# Side-chain edits to an antibody Fv directed at a repressor

The target is a repressor protein, or possibly one domain of it. Its site is a largely helical surface with an adjoining acidic loop, and the binder is a 227-residue antibody Fv.

Target sequence: MCYDYSKLAGRIVEKFGTQYNFAIAMGLSERTISLKMNGKVSWKDTEITKACKLLDLETNFIHLYFFKEKVHVCEQR

Starting Fv: VH: EVQLVESGGGLVQPGGSLRLSCAASGFTVNDYTIHWVRQSPGKGLEWVARIWPQYGTIRYADSVKGRFTISADTSKNTAYLQMNSLRAEDTAIYYCSREEIRLDFPLDYWGQGTLVTVSS VL: DIQMTQSPILLSASVGDRVTITCRASQDILIFLAWYQQRTNGSPRLLIYSGSKLASGVPSRFSGSRSGTDFTLTISSLQPEDIADYYCQQTDSHYYTFGAGTKVEIK

A model of the two together, with the target as the first chain:
Amino acid sequence: MCYDYSKLAGRIVEKFGTQYNFAIAMGLSERTISLKMNGKVSWKDTEITKACKLLDLETNFIHLYFFKEKVHVCEQR
Amino acid sequence: EVQLVESGGGLVQPGGSLRLSCAASGFTVNDYTIHWVRQSPGKGLEWVARIWPQYGTIRYADSVKGRFTISADTSKNTAYLQMNSLRAEDTAIYYCSREEIRLDFPLDYWGQGTLVTVSS
Amino acid sequence: DIQMTQSPILLSASVGDRVTITCRASQDILIFLAWYQQRTNGSPRLLIYSGSKLASGVPSRFSGSRSGTDFTLTISSLQPEDIADYYCQQTDSHYYTFGAGTKVEIK
């Protein structure tokens, strides 16, 4: 399943300024965050909870940030 | 040494207001999520509100939303709880505590509490 | 709202006994549960976080465990200084909720 993280990326910039700052707050490397944002590494359930706390996201809207499906993007090139 | 000291409690009539203070030492309030938690004989421990001053994020329990306002003054290393339209069920000991979300530490240090009594 | 159902409400045991307190969450909260101790006239003290991790300075006779939405605080050998109220708290959502508490006393 391919996910669209554009809304998540916007929220990260809004709250932390950079993906690097968000990675530090998550206790993850910037490379790991980049891989997750590009769909190469999945988000763990505990990571999603922590991210929601850091980004001040309502639990009822998690799907908009982490589980929004892309259209026609899951194919490898 | 990490310390949190609550103040500003007292006796107030229903519909009245109080402002609680949470003075912190041994850490920088801006770097932590600061919580208010209250305790009453009938309801035990009840989470009230939180603020993360660095990011300006605030949350309230439904029971106090619209009546209470949490804030922080980072220059004084102090958090506040403005309580308006007080009701008898707001009678409790009010604690402040800190949380370090980045390290997954929940409320690891608590103050001694300040008593709020709402009675006519 | 995530409700935390804590049992028992009152627990009487002898010094040296193994004591178990349970807390059930009304929905999945992953590992995000904390346990607190509160002695008479004292403030709450963090004992266990993330379901099973021991907080700094807490004696090793305290332990926490998880099975699904059921969480357990165990005191392996009850001591006189363990007379207190014990509370669980979910830390999964933005709206933190506590259990109703368990009073532990020595009989």

Numbering is sequential along each chain and follows no antibody scheme. The target's helices present Lys15, Phe16, Ala25, Asp45, Thr46, Thr49, Lys50, Cys52, Lys53 and Leu54, and the loop adds Asp56, Leu57 and Glu58.

All structures and binding outcomes are computed, not measured. Each variant is made from, and compared with, the best design so far, called the template.

## 1. Heavy-chain Tyr55 to Arg

The Tyr55 to Arg variant is predicted to bind the target far better. Both side chains lie against target Phe16 from CDR-H2, but the surrounding contacts shift. Heavy-chain Trp52, Ile101 and Phe105 gain packing with target Phe16, Ala25 and Lys50, respectively. Heavy-chain Arg102 releases target Ala25 and Lys50, and light-chain His94 stops packing against target Leu57.

Removing the rigid ring may let neighbouring residues settle more favorably. This variant becomes the template.

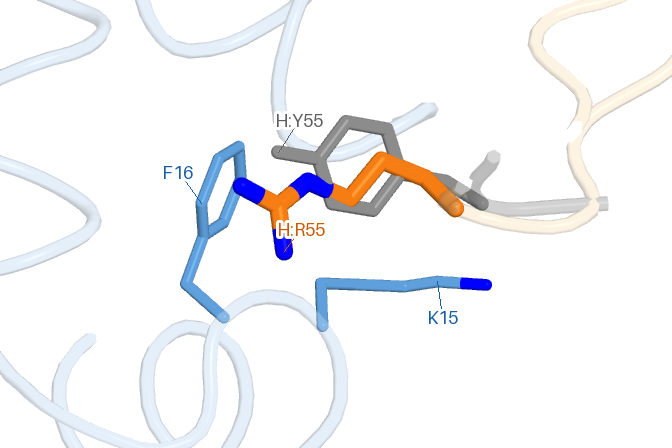
Heavy-chain Tyr55 to Arg beside target Lys15 and Phe16, with the old side chain gray, the new one orange and target residues blue. These views use one predicted model apiece and draw its polar contacts as dashes; the description keeps to bonds found in a majority of the models.

## 2. Light-chain Leu30 to Ser and Thr91 to Tyr

All told, this variant is expected to bind far more weakly. In the template, Leu30 rests on target Asp45 and Thr46, and the Thr91 backbone hydrogen-bonds to target Lys53. The variant cannot be placed reliably on the target. Lost packing or crowding by tyrosine could be responsible, and neither edit is kept.

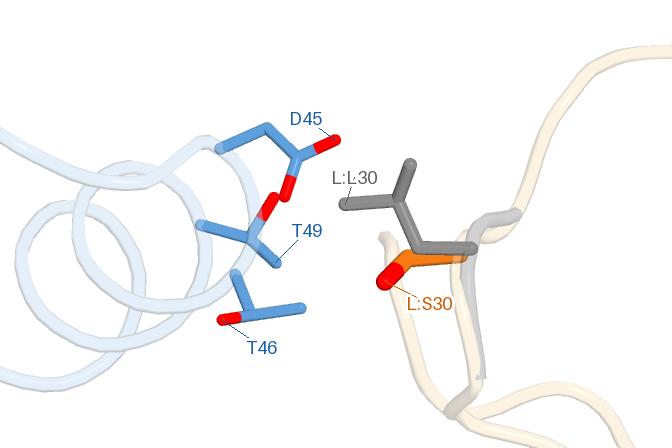
Light-chain Leu30 to Ser, overlaid on the template's pose, near target Asp45, Thr46 and Thr49.

## 3. Heavy-chain Thr57 to Ile

As modelled, the Thr57 to Ile variant engages the target about as strongly as the template does. Either branched side chain sits against target Asp56, suggesting that the threonine hydroxyl contributes little. The template keeps Thr57.

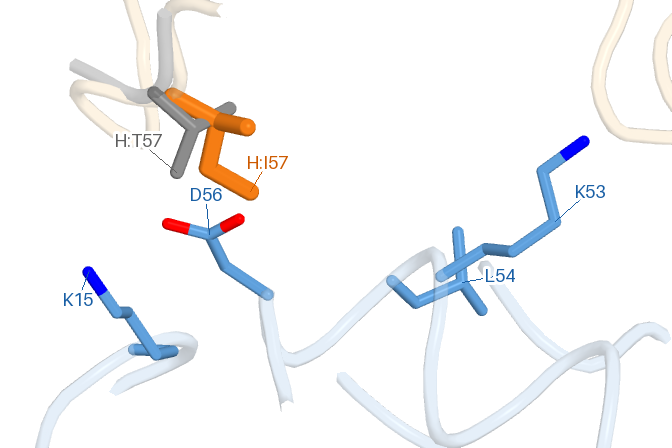
Heavy-chain Thr57 to Ile with target Lys15, Lys53, Leu54 and Asp56.

## 4. Heavy-chain Gly56 to Arg and Arg102 to Ala

Together, these edits are a predicted gain for binding. Neither original residue holds a steady target contact. The new Arg56 only grazes target Lys15, Ala102 in CDR-H3 only grazes target Lys50, and heavy-chain Ile101 loses its packing with target Ala25.

These contacts do not explain the gain, and neither edit can be credited alone. Both enter the template.

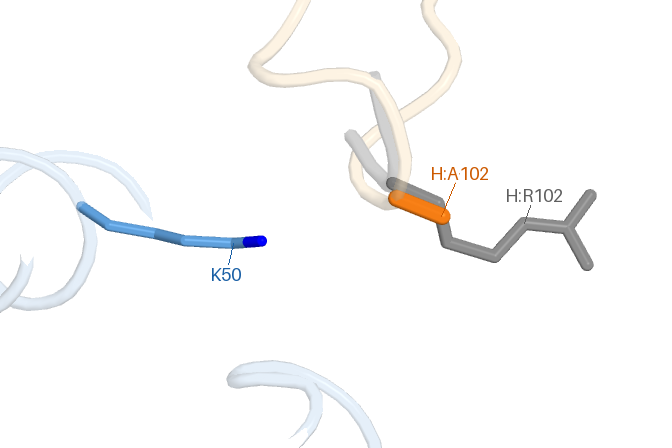
Heavy-chain Arg102 to Ala beside target Lys50.

## 5. Light-chain Leu30 to Val

The Leu30 to Val variant is predicted to bind worse. Leucine in CDR-L1 packs against target Asp45 and Thr46, whereas valine merely brushes them and Thr49. Valine is also hydrophobic but is one carbon shorter, so reach probably matters here. Leu30 stays.

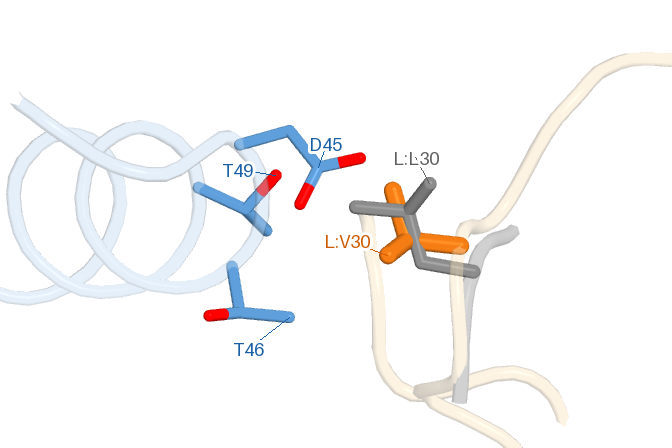
Light-chain Leu30 to Val facing target Asp45, Thr46 and Thr49.

## 6. Heavy-chain Phe105 to Met

Overall, the Phe105 to Met variant has far weaker computed binding. The ring covers target Lys50, Lys53 and Leu54, while methionine finds no lasting contact. Heavy-chain Trp52 also leaves target Phe16, and light-chain Ser93 loses its backbone hydrogen bond to target Lys53.

New contacts from heavy-chain Arg50 to target Asp56, and from heavy-chain Ala102 to target Ala25 and Lys50, do not compensate. A broad ring probably fits the leucine and the lysines' hydrocarbon stems better than a flexible chain does. Phe105 is retained.

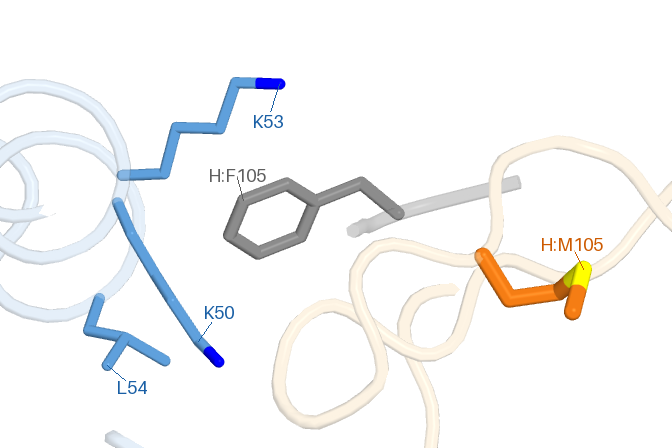
Heavy-chain Phe105 to Met with target Lys50, Lys53 and Leu54.

## 7. Light-chain His94 to Asp

The His94 to Asp variant is expected to engage the target far less strongly than the template does. Histidine in CDR-L3 lies against target Lys53, Asp56 and Leu57 and hydrogen-bonds to the Leu57 backbone. No dependable pose emerges with aspartate, so repulsion from target Asp56 and Glu58 is only a plausible explanation. The edit is dropped.

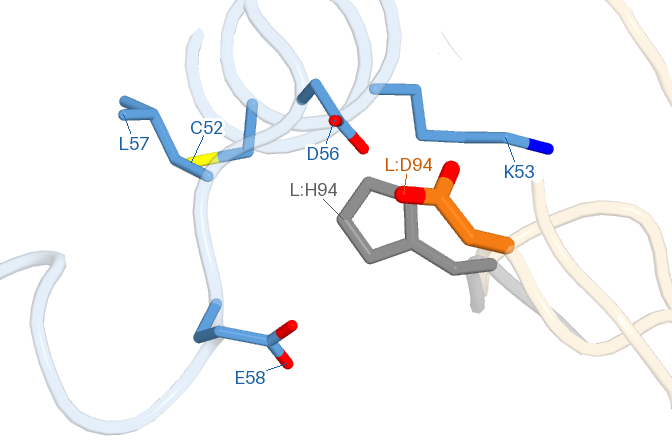
Light-chain His94 to Asp, overlaid on the template's pose, near target Cys52, Lys53, Asp56, Leu57 and Glu58.

## 8. Heavy-chain Arg59 to Ser

Arg59 to Ser is a large predicted loss for binding. Arginine forms salt bridges with target Asp56 and Glu58, but the short, neutral serine makes no stable contact. Heavy-chain Arg50 picks up a bridge to target Asp56, which apparently cannot replace the pair. The template keeps Arg59.

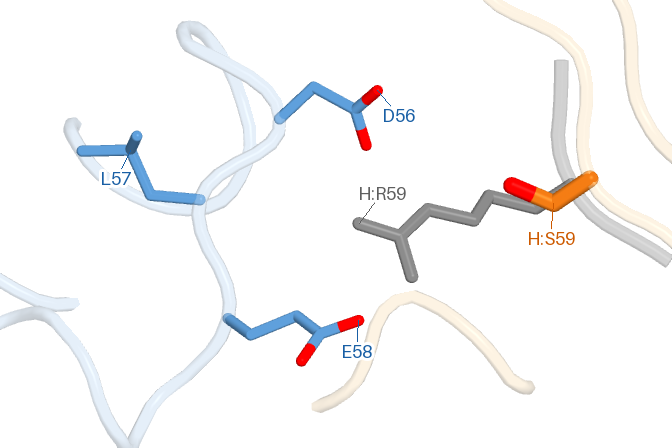
Heavy-chain Arg59 to Ser opposite target Asp56, Leu57 and Glu58.

## 9. Heavy-chain Thr57 to Val and Asp104 to Lys

This variant is predicted to bind far worse. In the template, Thr57 touches target Asp56 and Asp104 forms a salt bridge with target Lys50. The variant's own contacts are uncertain because it has no reliable pose.

The charge reversal is the likelier cause, since it would set lysine against lysine and position 57 tolerates isoleucine, but its effect is not isolated. Neither edit is kept.

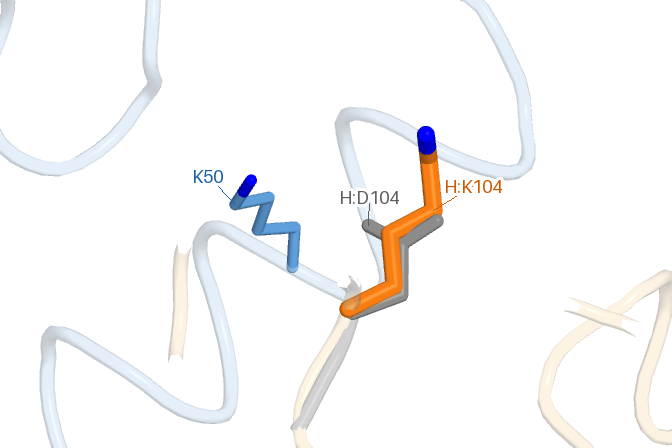
Heavy-chain Asp104 to Lys, overlaid on the template's pose, beside target Lys50.

## 10. Light-chain Asp92 to Tyr

All told, the Asp92 to Tyr variant is expected to bind more strongly. Aspartate in CDR-L3 only skims target Thr49 and Lys53, whereas tyrosine packs against Thr49. The larger, uncharged ring plausibly covers threonine surface that aspartate leaves open. Tyr92 joins the template.

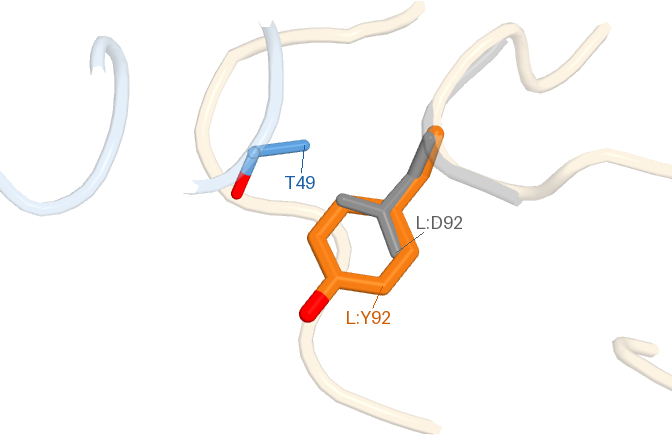
Light-chain Asp92 to Tyr beside target Thr49.

## 11. Light-chain Ala55 to Gln

As modelled, the Ala55 to Gln variant engages the target about as strongly as the template does. Neither residue at this CDR-L2 position makes a steady target contact, so the added amide presumably has no partner across the interface. The edit is not adopted.

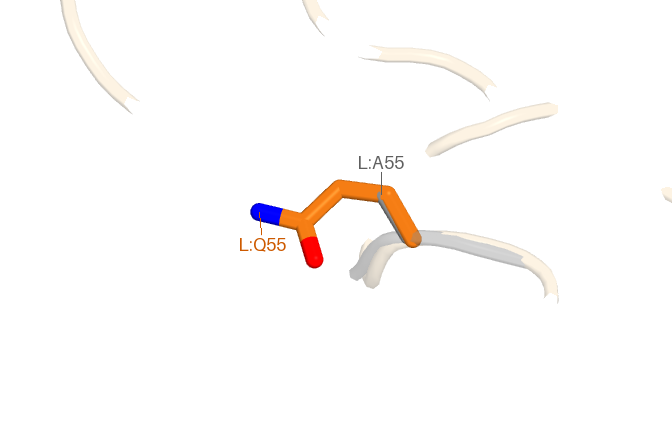
Light-chain Ala55 to Gln, with no target residue close enough to draw.

## 12. Light-chain His94 to Tyr

His94 to Tyr amounts to a predicted loss for binding. In this template, histidine contacts target Lys53 and Asp56 and hydrogen-bonds to the Leu57 backbone. Tyrosine preserves these interactions, adding packing with target Leu57 and a hydrogen bond to the target Cys52 backbone.

The contacts do not account for the loss, though the larger ring may be harder to accommodate. His94 stays.

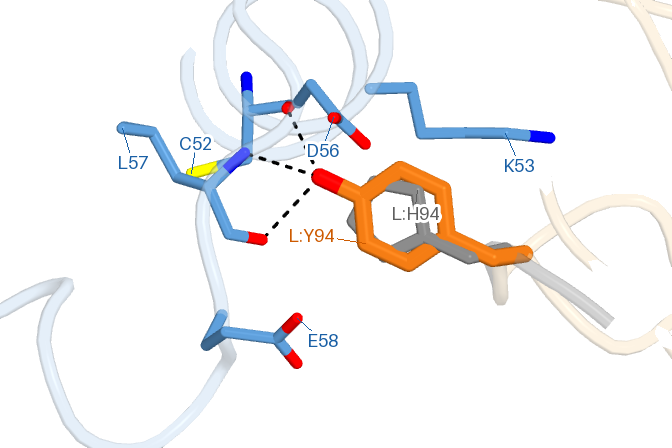
Light-chain His94 to Tyr with target Cys52, Lys53, Asp56, Leu57 and Glu58.

## 13. Light-chain Tyr96 to Asp

The Tyr96 to Asp variant is predicted to bind about as well as the template. Tyrosine hydrogen-bonds to target Lys53, which the shorter aspartate scarcely reaches. The bond appears dispensable, and the opposite charge brings no evident net benefit. The template is unchanged.

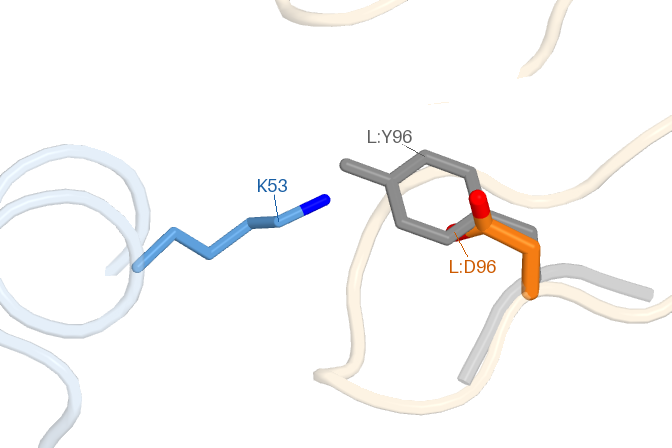
Light-chain Tyr96 to Asp near target Lys53.

## 14. Heavy-chain Thr57 to Ile

On the updated template, the Thr57 to Ile variant shows essentially no difference in computed binding. Isoleucine again takes over the contact with target Asp56. Even with arginine now at heavy-chain position 56, extra hydrophobic bulk seems to add nothing, and Thr57 remains.

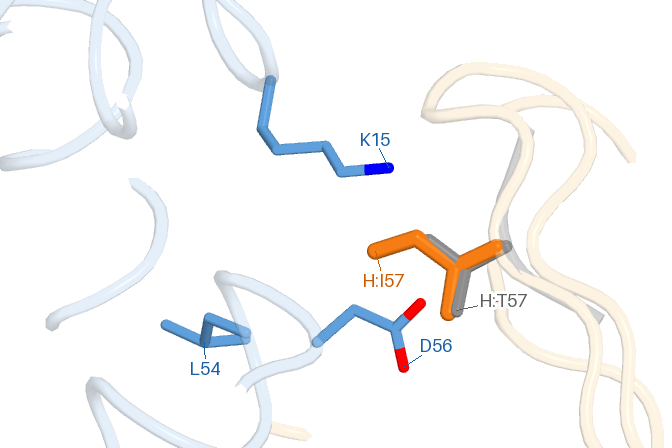
Heavy-chain Thr57 to Ile near target Lys15, Leu54 and Asp56.

## 15. Heavy-chain Arg55 to Val

The Arg55 to Val variant is expected to engage the target about as strongly as the template does. Valine maintains the contact with target Phe16, packs against target Lys15 and hydrogen-bonds to it through the binder's backbone.

Since a small neutral residue serves as well as arginine, the earlier gain here probably owes more to removing tyrosine than to adding charge. The template keeps Arg55.

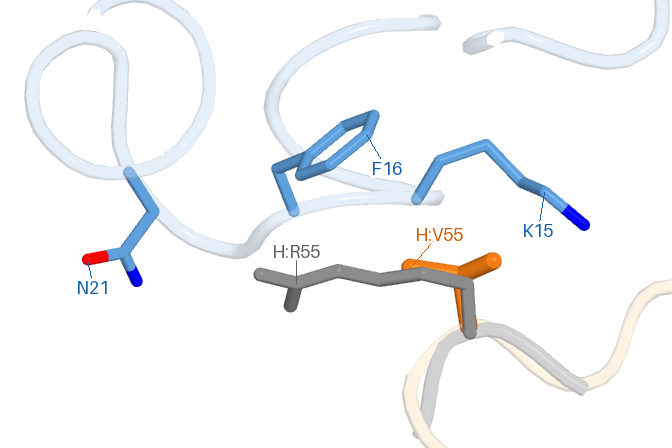
Heavy-chain Arg55 to Val with target Lys15, Phe16 and Asn21.

## 16. Light-chain Tyr96 to Met

Tyr96 to Met is roughly neutral for predicted binding. Methionine gives up the hydrogen bond to target Lys53 and holds no steady contact, while heavy-chain Arg50 gains a salt bridge with target Asp56. That bridge may compensate, but the aspartate variant also suggests that Tyr96 contributes little. The edit is not carried forward.

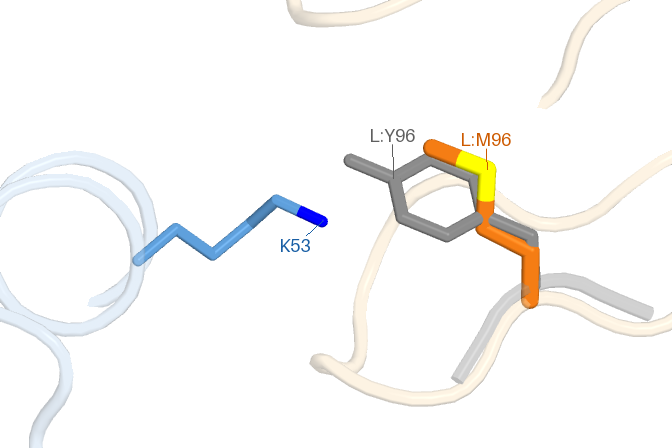
Light-chain Tyr96 to Met near target Lys53.

## 17. Light-chain Tyr92 to Phe

The Tyr92 to Phe variant is predicted to bind about equally well. Both rings rest on target Thr49, which implies that the advantage over aspartate does not depend on the hydroxyl. Tyr92 stays.

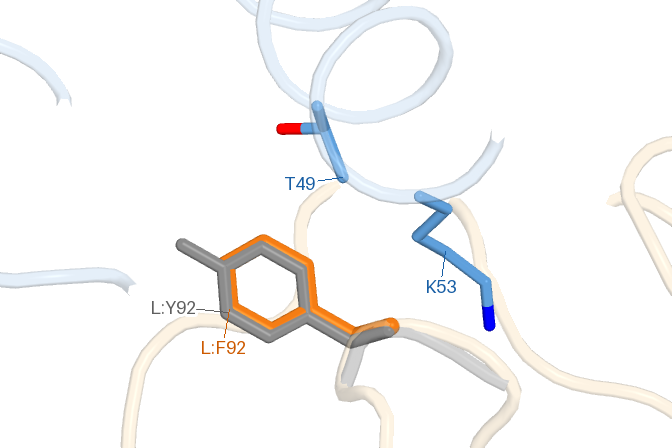
Light-chain Tyr92 to Phe with target Thr49 and Lys53.

## 18. Heavy-chain Thr57 to Ile and light-chain Leu33 to Phe

Overall, this variant is expected to bind much as the template does. Heavy-chain position 57 still touches target Asp56, and neither residue at light-chain position 33 steadily contacts the target. Light-chain Ile31 loses its packing with target Thr46 at no apparent net cost. Neither edit is adopted.

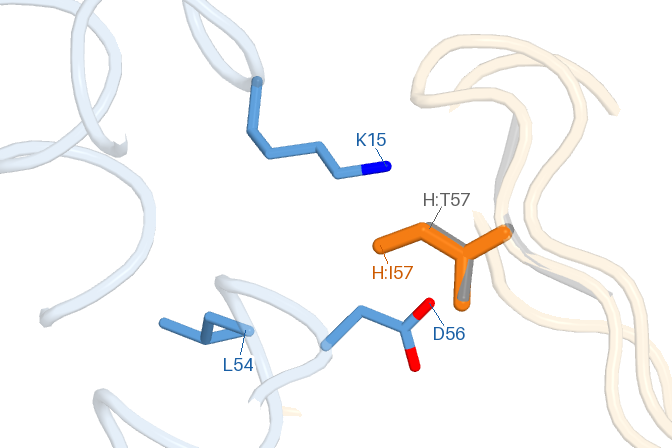
Heavy-chain Thr57 to Ile beside target Lys15, Leu54 and Asp56.

## The final design and what the target favors

The best design is variant 10, which carries heavy-chain Tyr55 to Arg, Gly56 to Arg and Arg102 to Ala, plus light-chain Asp92 to Tyr. It is predicted to bind far better than the starting Fv, and its interface is modelled with confidence.

Final Fv: VH: EVQLVESGGGLVQPGGSLRLSCAASGFTVNDYTIHWVRQSPGKGLEWVARIWPQRRTIRYADSVKGRFTISADTSKNTAYLQMNSLRAEDTAIYYCSREEIALDFPLDYWGQGTLVTVSS VL: DIQMTQSPILLSASVGDRVTITCRASQDILIFLAWYQQRTNGSPRLLIYSGSKLASGVPSRFSGSRSGTDFTLTISSLQPEDIADYYCQQTYSHYYTFGAGTKVEIK

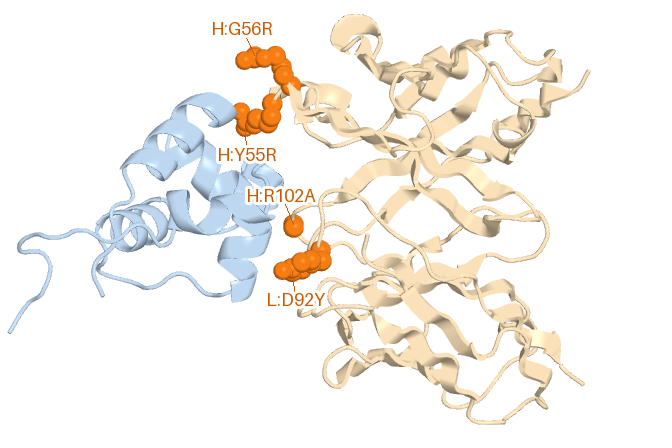
The final complex, with the target pale blue, the binder pale orange and side chains that differ from the start as orange spheres.

The predictions favor an aromatic centre flanked by matched charges. Heavy-chain Phe105 covers target Lys50, Lys53 and Leu54, accompanied by heavy-chain Trp52 and Ile101, which remain untested. A long cation at heavy-chain position 59 suits target Asp56 and Glu58. An acid at heavy-chain position 104 appears to suit target Lys50, although that evidence comes from a double edit.

Around this centre, the predictions favor leucine at light-chain position 30 against target Asp45 and Thr46, an aromatic ring at light-chain position 92 over target Thr49, and histidine at light-chain position 94 by the acidic loop. Next to target Phe16, heavy-chain position 55 does well with arginine or valine. Heavy-chain Arg56 and Ala102 are supported only as a pair. Heavy-chain position 57 and light-chain positions 33, 55 and 96 accept some change without benefit.

The same predictions argue against shortening light-chain Leu30 or heavy-chain Arg59, removing the ring of heavy-chain Phe105, or placing like charges opposite the target's acidic loop or Lys50. They also disfavor tyrosine at heavy-chain position 55 and light-chain position 94, even though it adds contacts at the latter.